Engineer: The target is a lipocalin-like domain-containing protein from Rhodonellum.

Target sequence: MDQGQTEVMAGHFLVGNWTNFEYEMDAFTMEKSKNLASNVYGYSFRKDGTLIQRSNSGWCGTPPVVTSDFQGTWRILGEEVIIEAKYWGGISVQTWKVTQLSNKTLRIEILSSEYREE

Starting binder: QRRRTPRRFASFILTILLNHPGEFTLEIVEKRMEYLKEQLDEREIEKLFDELEKELKKHSEDDPESPGGSKARFIFNQMKEQFARYKKERRRLQ

Folding the sequences together gives this model.
Amino acid sequence: MDQGQTEVMAGHFLVGNWTNFEYEMDAFTMEKSKNLASNVYGYSFRKDGTLIQRSNSGWCGTPPVVTSDFQGTWRILGEEVIIEAKYWGGISVQTWKVTQLSNKTLRIEILSSEYREE
Amino acid sequence: QRRRTPRRFASFILTILLNHPGEFTLEIVEKRMEYLKEQLDEREIEKLFDELEKELKKHSEDDPESPGGSKARFIFNQMKEQFARYKKERRRLQ
Repeated sequence: MDQGQTEVMAGHFLVGNWTNFEYEMDAFTMEKSKNLASNVYGYSFRKDGTLIQRSNSGWCGTPPVVTSDFQGTWRILGEEVIIEAKYWGGISVQTWKVTQLSNKTLRIEILSSEYREE
Repeated sequence: QRRRTPRRFASFILTILLNHPGEFTLEIVEKRMEYLKEQLDEREIEKLFDELEKELKKHSEDDPESPGGSKARFIFNQMKEQFARYKKERRRLQ
């Protein structure tokens, strides 16, 4: 009961859409939004542990930005969030450390990342 | 809390290069290189670049006519060139 409720409560705070990235030198900050705009980077975290990663659609990083939606999963482990998601080049597995979480702001540091082919 | 290591910085930079490449401009490359020089010694920065290059090579079979992959590699090459100049200048001053 306690661990399950704690993880569900932490997951409830993450559930939603996050966009408007600001890049510090070693961290990302995102803002909560009602919707993800087309061709804007973002994450949509769902209650069932799935996610949508809206990220660069492929090779092209030259403006205009073109995004695609990629399927993934997320889970909470303490203050860490483990994200496994598709991206244009395969599958990424990232571990985030959440350093700020409110109803408006999500700040994370990336503790690790791994990239592999499907 | 995990230590900040070359691999951890590489994970952050690689995330931007592969998923959010529009963020990197040449001005931002300079600022990030200055930050890395404050946080890591020369050998640690070399290890970071080895990690970045290893992961970017996994995407080297991407279409060379696509500027997205080309931009990630272009930015990485700019970082390497700035670091090479930094190393050369340090050795002349020593």

Analyst: Every structure and binding outcome here is a computed prediction, not a measurement.

Engineer: The first trial is H20Y. The binder's loop residue H20 rests against target F21, Y23 and Y41 and hydrogen-bonds to Y23. What happens to complex formation?

Analyst: It is predicted to be essentially unaffected, so the parent sequence stays. Tyrosine keeps target F21 and Y41, reaches F28 and S55, and hydrogen-bonds to Y43 instead of Y23. The gains and losses probably cancel.

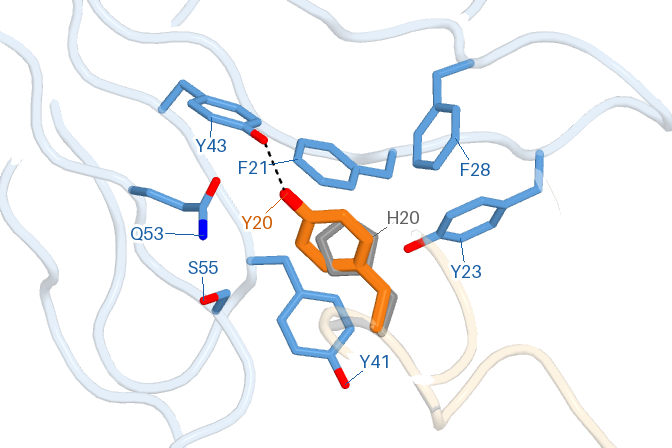
H20Y near target F21, Y23, Y41 and Y43, with the old side chain gray, the new one orange and target residues blue. Only one of the repeated predictions is pictured each time, with dashes for its possible hydrogen bonds; the description keeps to bonds found in a majority of the models.

Engineer: E55, in the binder's third helix, grazes target Y115. Is binding lower or higher after E55D?

Analyst: Neither; predicted binding is about the same, and the swap is dropped. The shorter aspartate has no lasting target contact, but there was apparently little to lose.

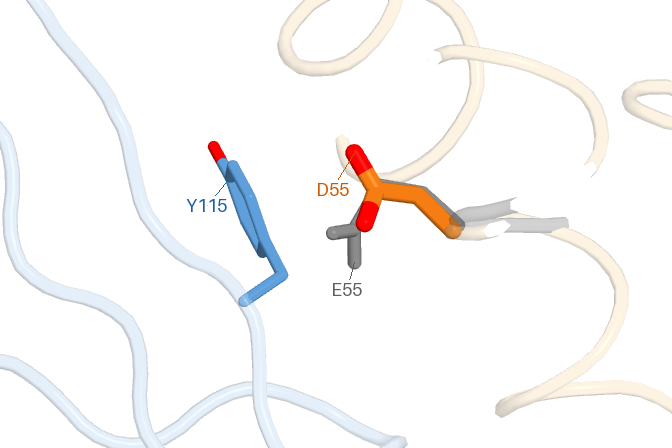
E55D beside target Y115.

Engineer: Binder L14, in the first helix, lies against target Y115, while G68, in the fourth, brushes target W59. I only have budget for improvements. Does L14Y with G68I qualify?

Analyst: It doesn't; predicted binding falls sharply, and no reliable pose emerges. Both swaps add bulk and could crowd the interface, but neither can be singled out.

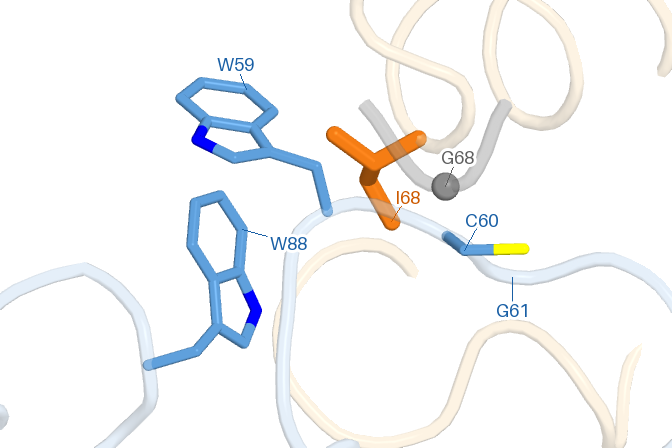
G68I near target W59, C60, G61 and W88.

Engineer: K31, in the binder's second helix, just reaches target M25. Does the K31W variant hold on more tightly?

Analyst: Seemingly not; its predicted grip loosens. Tryptophan settles against M25, but binder R4 loses its salt bridge to target E109 and binder T15 loses contacts too. The bulky ring may shift how the binder sits.

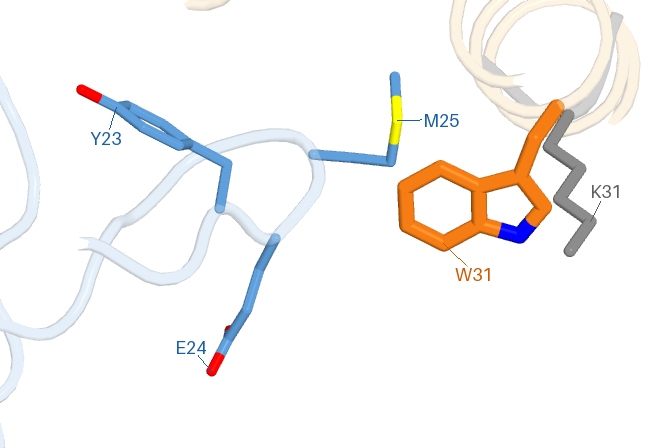
K31W beside target Y23, E24 and M25.

Engineer: K71, in the binder's fourth helix, leans on target G61. Weaker or stronger with K71Y?

Analyst: Stronger, by prediction, and K71Y enters the parent sequence. Tyrosine meets the same glycine, whose exposed backbone may suit a flat ring better than a flexible lysine. Binder L18 also gains a backbone hydrogen bond to target N56.

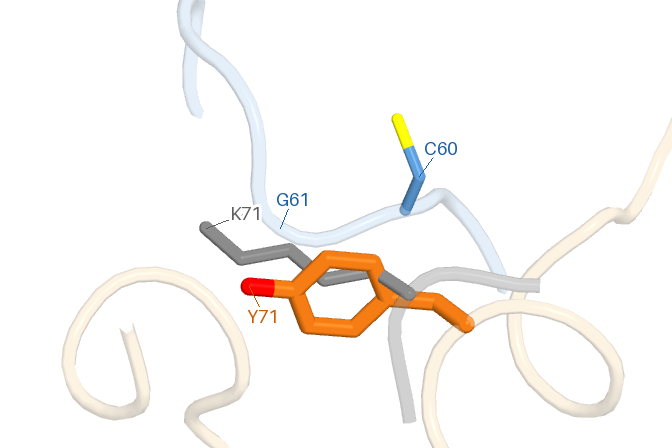
K71Y beside target C60 and G61.

Engineer: R32, in the binder's second helix, hydrogen-bonds to the backbone of target E24 and M25 and lies along M25. Predict the effect of R32L.

Analyst: Complex formation is predicted to be disfavoured. Leucine still touches M25, but its side chain cannot donate hydrogen bonds, which probably costs the binder an anchor on that loop.

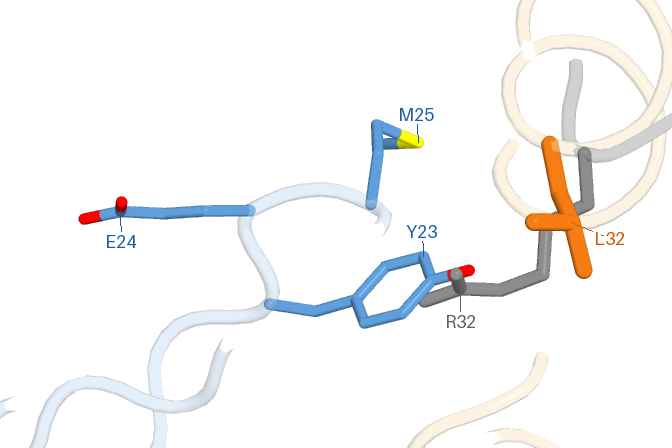
R32L beside target Y23, E24 and M25.

Engineer: Binder I16, in the first helix, and E23, in the following loop, both contact target Y23. Is binding lower or higher after I16A with E23D?

Analyst: Much lower, as modelled. Aspartate hydrogen-bonds to target Y23 and touches Y41, while alanine leaves Y23 and only skims F28. Lost hydrophobic packing is a plausible cause, though the pair doesn't isolate it.

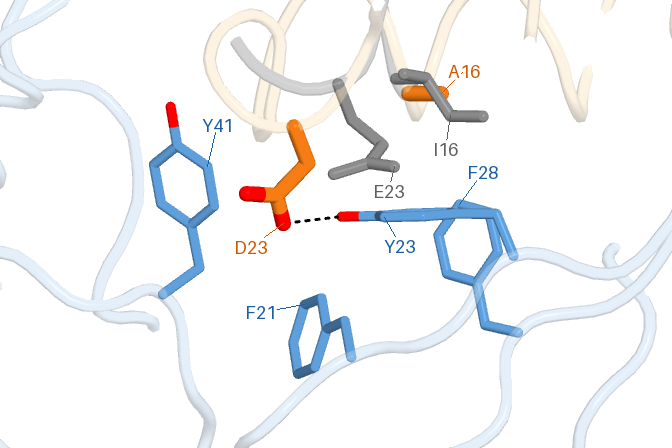
I16A and E23D among target F21, Y23, F28 and Y41.

Engineer: In the binder's first helix, R8 forms a salt bridge with target E109 and touches L111, while F12 covers the target's M25 to A27 stretch. Does R8H with F12R earn a place in my budget?

Analyst: No; predicted binding collapses, without a trustworthy pose. Histidine is shorter than arginine and mostly neutral, and F12R puts a charge on a largely nonpolar patch. Either could be responsible.

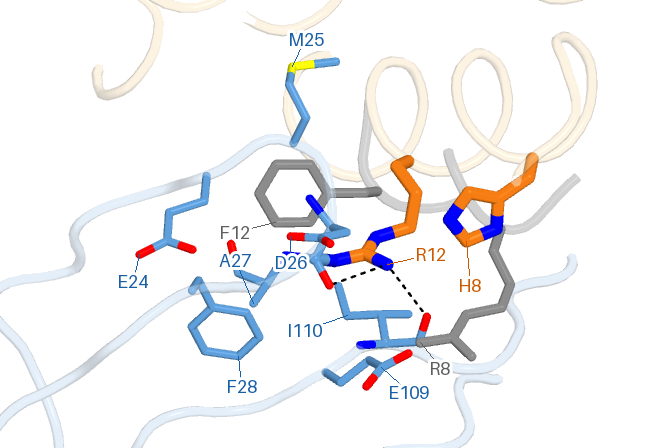
R8H and F12R near target M25, D26, A27, F28 and E109.

Engineer: L18, in the binder's first helix, touches target Y115 and hydrogen-bonds through its backbone to N56 and W88. Binder E55 grazes Y115. Does L18I with E55D hold on more tightly?

Analyst: Seemingly not; its predicted grip stays similar, so neither is kept. Isoleucine preserves those contacts and adds packing against target Y87 and W88, while aspartate again falls out of reach. Either aliphatic side chain appears to suit this aromatic patch.

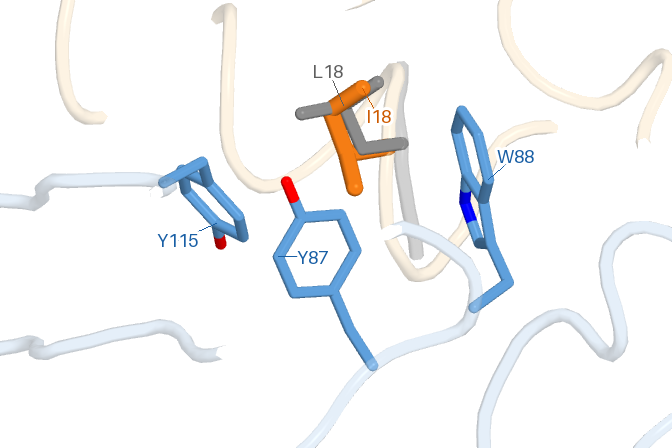
L18I beside target Y87, W88 and Y115.

Engineer: Now L18I comes with R32K, replacing the binder arginine that holds the backbone of target E24 and M25. Weaker or stronger?

Analyst: Far weaker, in the prediction. Isoleucine sits as in the previous trial and lysine keeps arginine's backbone bonds, so those contacts don't explain it. The earlier tolerance of L18I casts suspicion on R32K, without proving it.

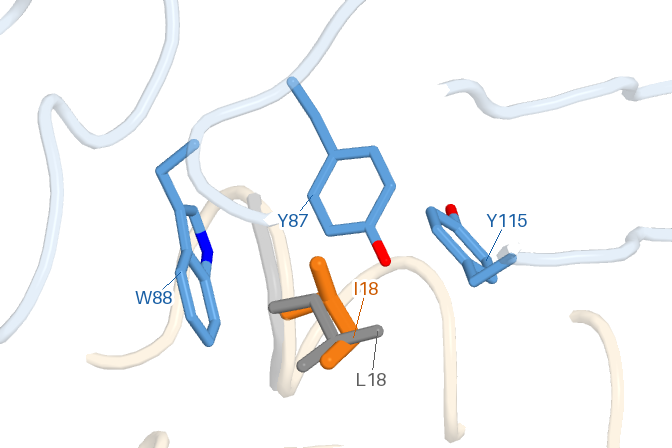
L18I beside target Y87, W88 and Y115.

Engineer: T15, in the binder's first helix, sits against target I110. What does T15Q do to complex formation?

Analyst: It is predicted to be favoured, and T15Q joins K71Y in the parent sequence. Glutamine keeps I110, lies against target Y23 and hydrogen-bonds to both Y23 and Q94. Its longer reach probably lets the amide satisfy polar groups bordering this nonpolar spot.

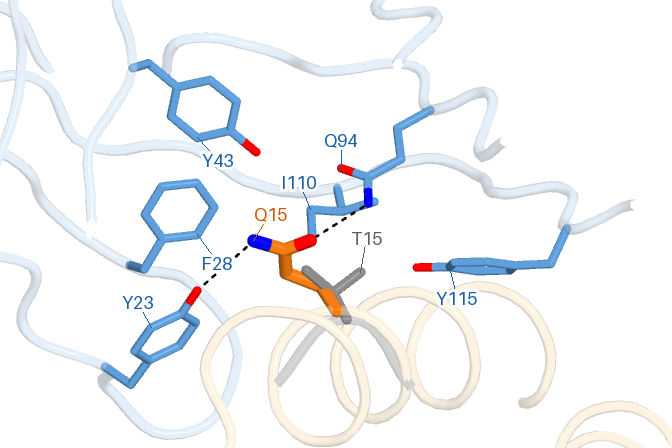
T15Q among target Y23, Q94 and I110.

Engineer: Binder I16 rests on target Y23. Is binding lower or higher after I16G?

Analyst: Lower, according to the prediction. Glycine hardly reaches Y23, and binder Q15 loses its bond to target Q94. Removing the side chain likely sacrifices packing and may loosen the helix.

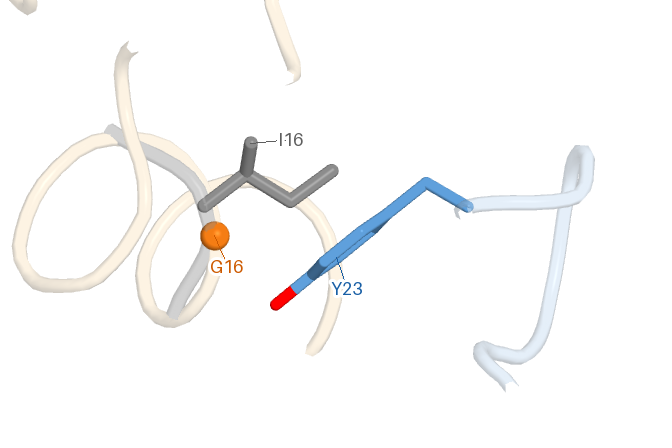
I16G beside target Y23.

Engineer: Back to binder K31, at the fringe of target M25. Does K31R qualify as an improvement?

Analyst: It doesn't; predicted binding is flat, so lysine stays. Arginine makes fuller contact with M25 and disturbs nothing else. As with tryptophan, simply covering more of M25 seems to bring no advantage.

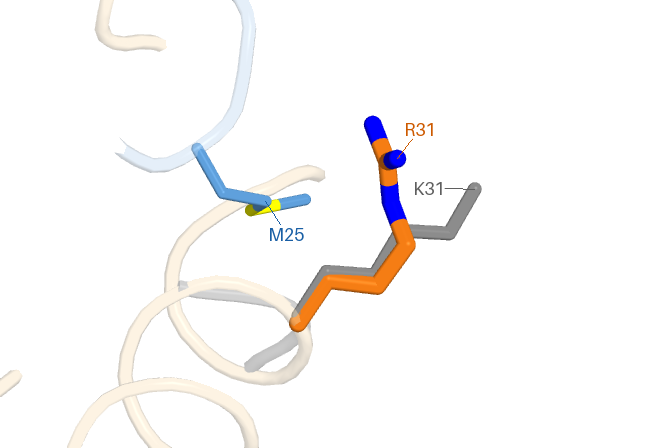
K31R beside target M25.

Engineer: Binder H20 nestles among target F21, Y23 and Y41, hydrogen-bonding to Y23. E61, in the binder's third helix, has no persistent target contact. Does H20F with E61K grip more tightly?

Analyst: Seemingly not; the modelled grip loosens greatly. Phenylalanine sits much as tyrosine did but offers no side-chain hydrogen bond, and binder Q15 switches its bond from target Y23 to Y43. The ring may need a polar group, though the charge reversal at 61 could matter even without touching the target.

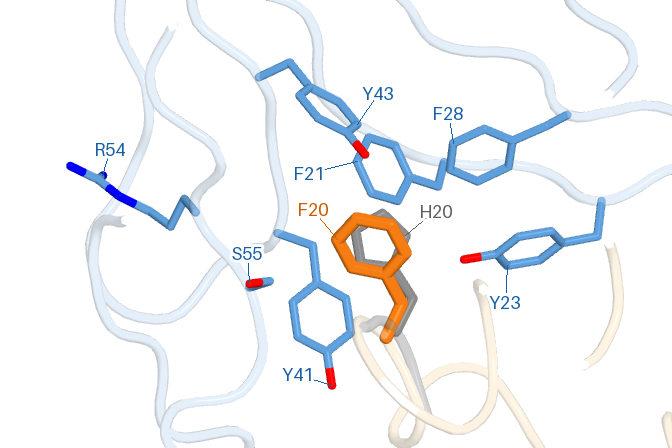
H20F among target F21, Y23, F28, Y41 and Y43.

Engineer: I16W replaces the binder's isoleucine against target Y23. Weaker or stronger?

Analyst: Predicted to be far weaker, with no dependable pose. Tryptophan is probably too large. Taken with the alanine and glycine variants, this suggests a space that fits a medium-sized hydrophobic side chain.

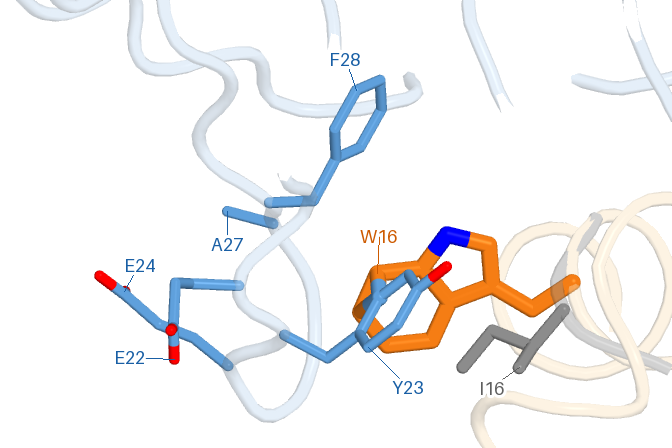
I16W near target Y23, A27 and F28.

Engineer: Q1, at the binder's N-terminus, has no regular contact with the target. Predict the outcome of Q1I.

Analyst: Complex formation is expected to be about unchanged, and the swap isn't kept. Isoleucine only brushes target K97, so this end probably contributes little.

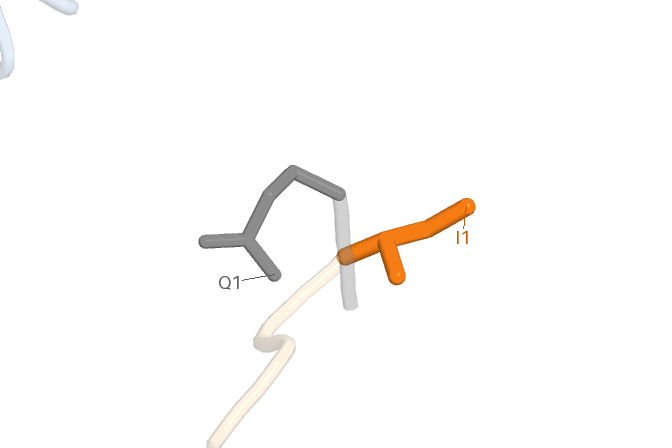
Q1I with the old binder laid onto the new pose and no target residue close enough to draw.

Engineer: Two binder loop residues are next: G22, whose backbone hydrogen-bonds to target Y41, and D63, with no settled target contact. Is binding lower or higher after G22A with D63H?

Analyst: Higher, as predicted, and both are carried forward. Alanine keeps the bond and adds packing against Y41. Histidine lies against target W88 and G89 and hydrogen-bonds to the G89 backbone. Both plausibly extend the interface, and the credit can't be divided.

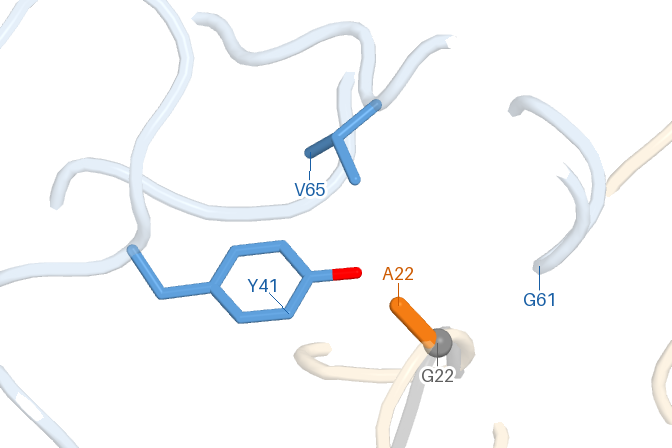
G22A near target Y41, G61 and V65.

Engineer: Which design comes out best overall?

Analyst: The one carrying T15Q, G22A, D63H and K71Y, predicted to bind far better than the start.

Final binder: QRRRTPRRFASFILQILLNHPAEFTLEIVEKRMEYLKEQLDEREIEKLFDELEKELKKHSEDHPESPGGSYARFIFNQMKEQFARYKKERRRLQ

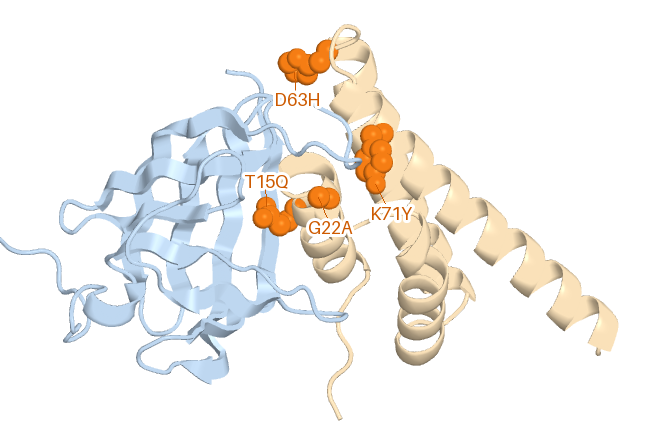
The final complex, with the target pale blue, the binder pale orange and the side chains changed from the start as orange spheres.

Engineer: So what does this target want from a binder?

Analyst: The predictions favour a first helix that combines close packing with well-placed polar groups: aromatic F12 over target M25 to A27, medium-sized hydrophobic I16 on Y23, Q15 bonding to Y23 and Q94, and aliphatic residues at 14 and 18 against Y115. Around it, binder R4 and R8 pair with target D26 and E109, a polar ring at 20 sits in the aromatic cluster, and R32 holds the E24 backbone. At the edges, they favour tyrosine at 71 over target G61 and, as a pair, A22 against Y41 with H63 against W88.

They disfavour glycine or tryptophan at binder position 16, tryptophan at 31 and leucine at 32. Added bulk at 14 and 68, replacing R8 and F12, and the R32K and H20F swaps also look risky, though that evidence comes only from paired swaps.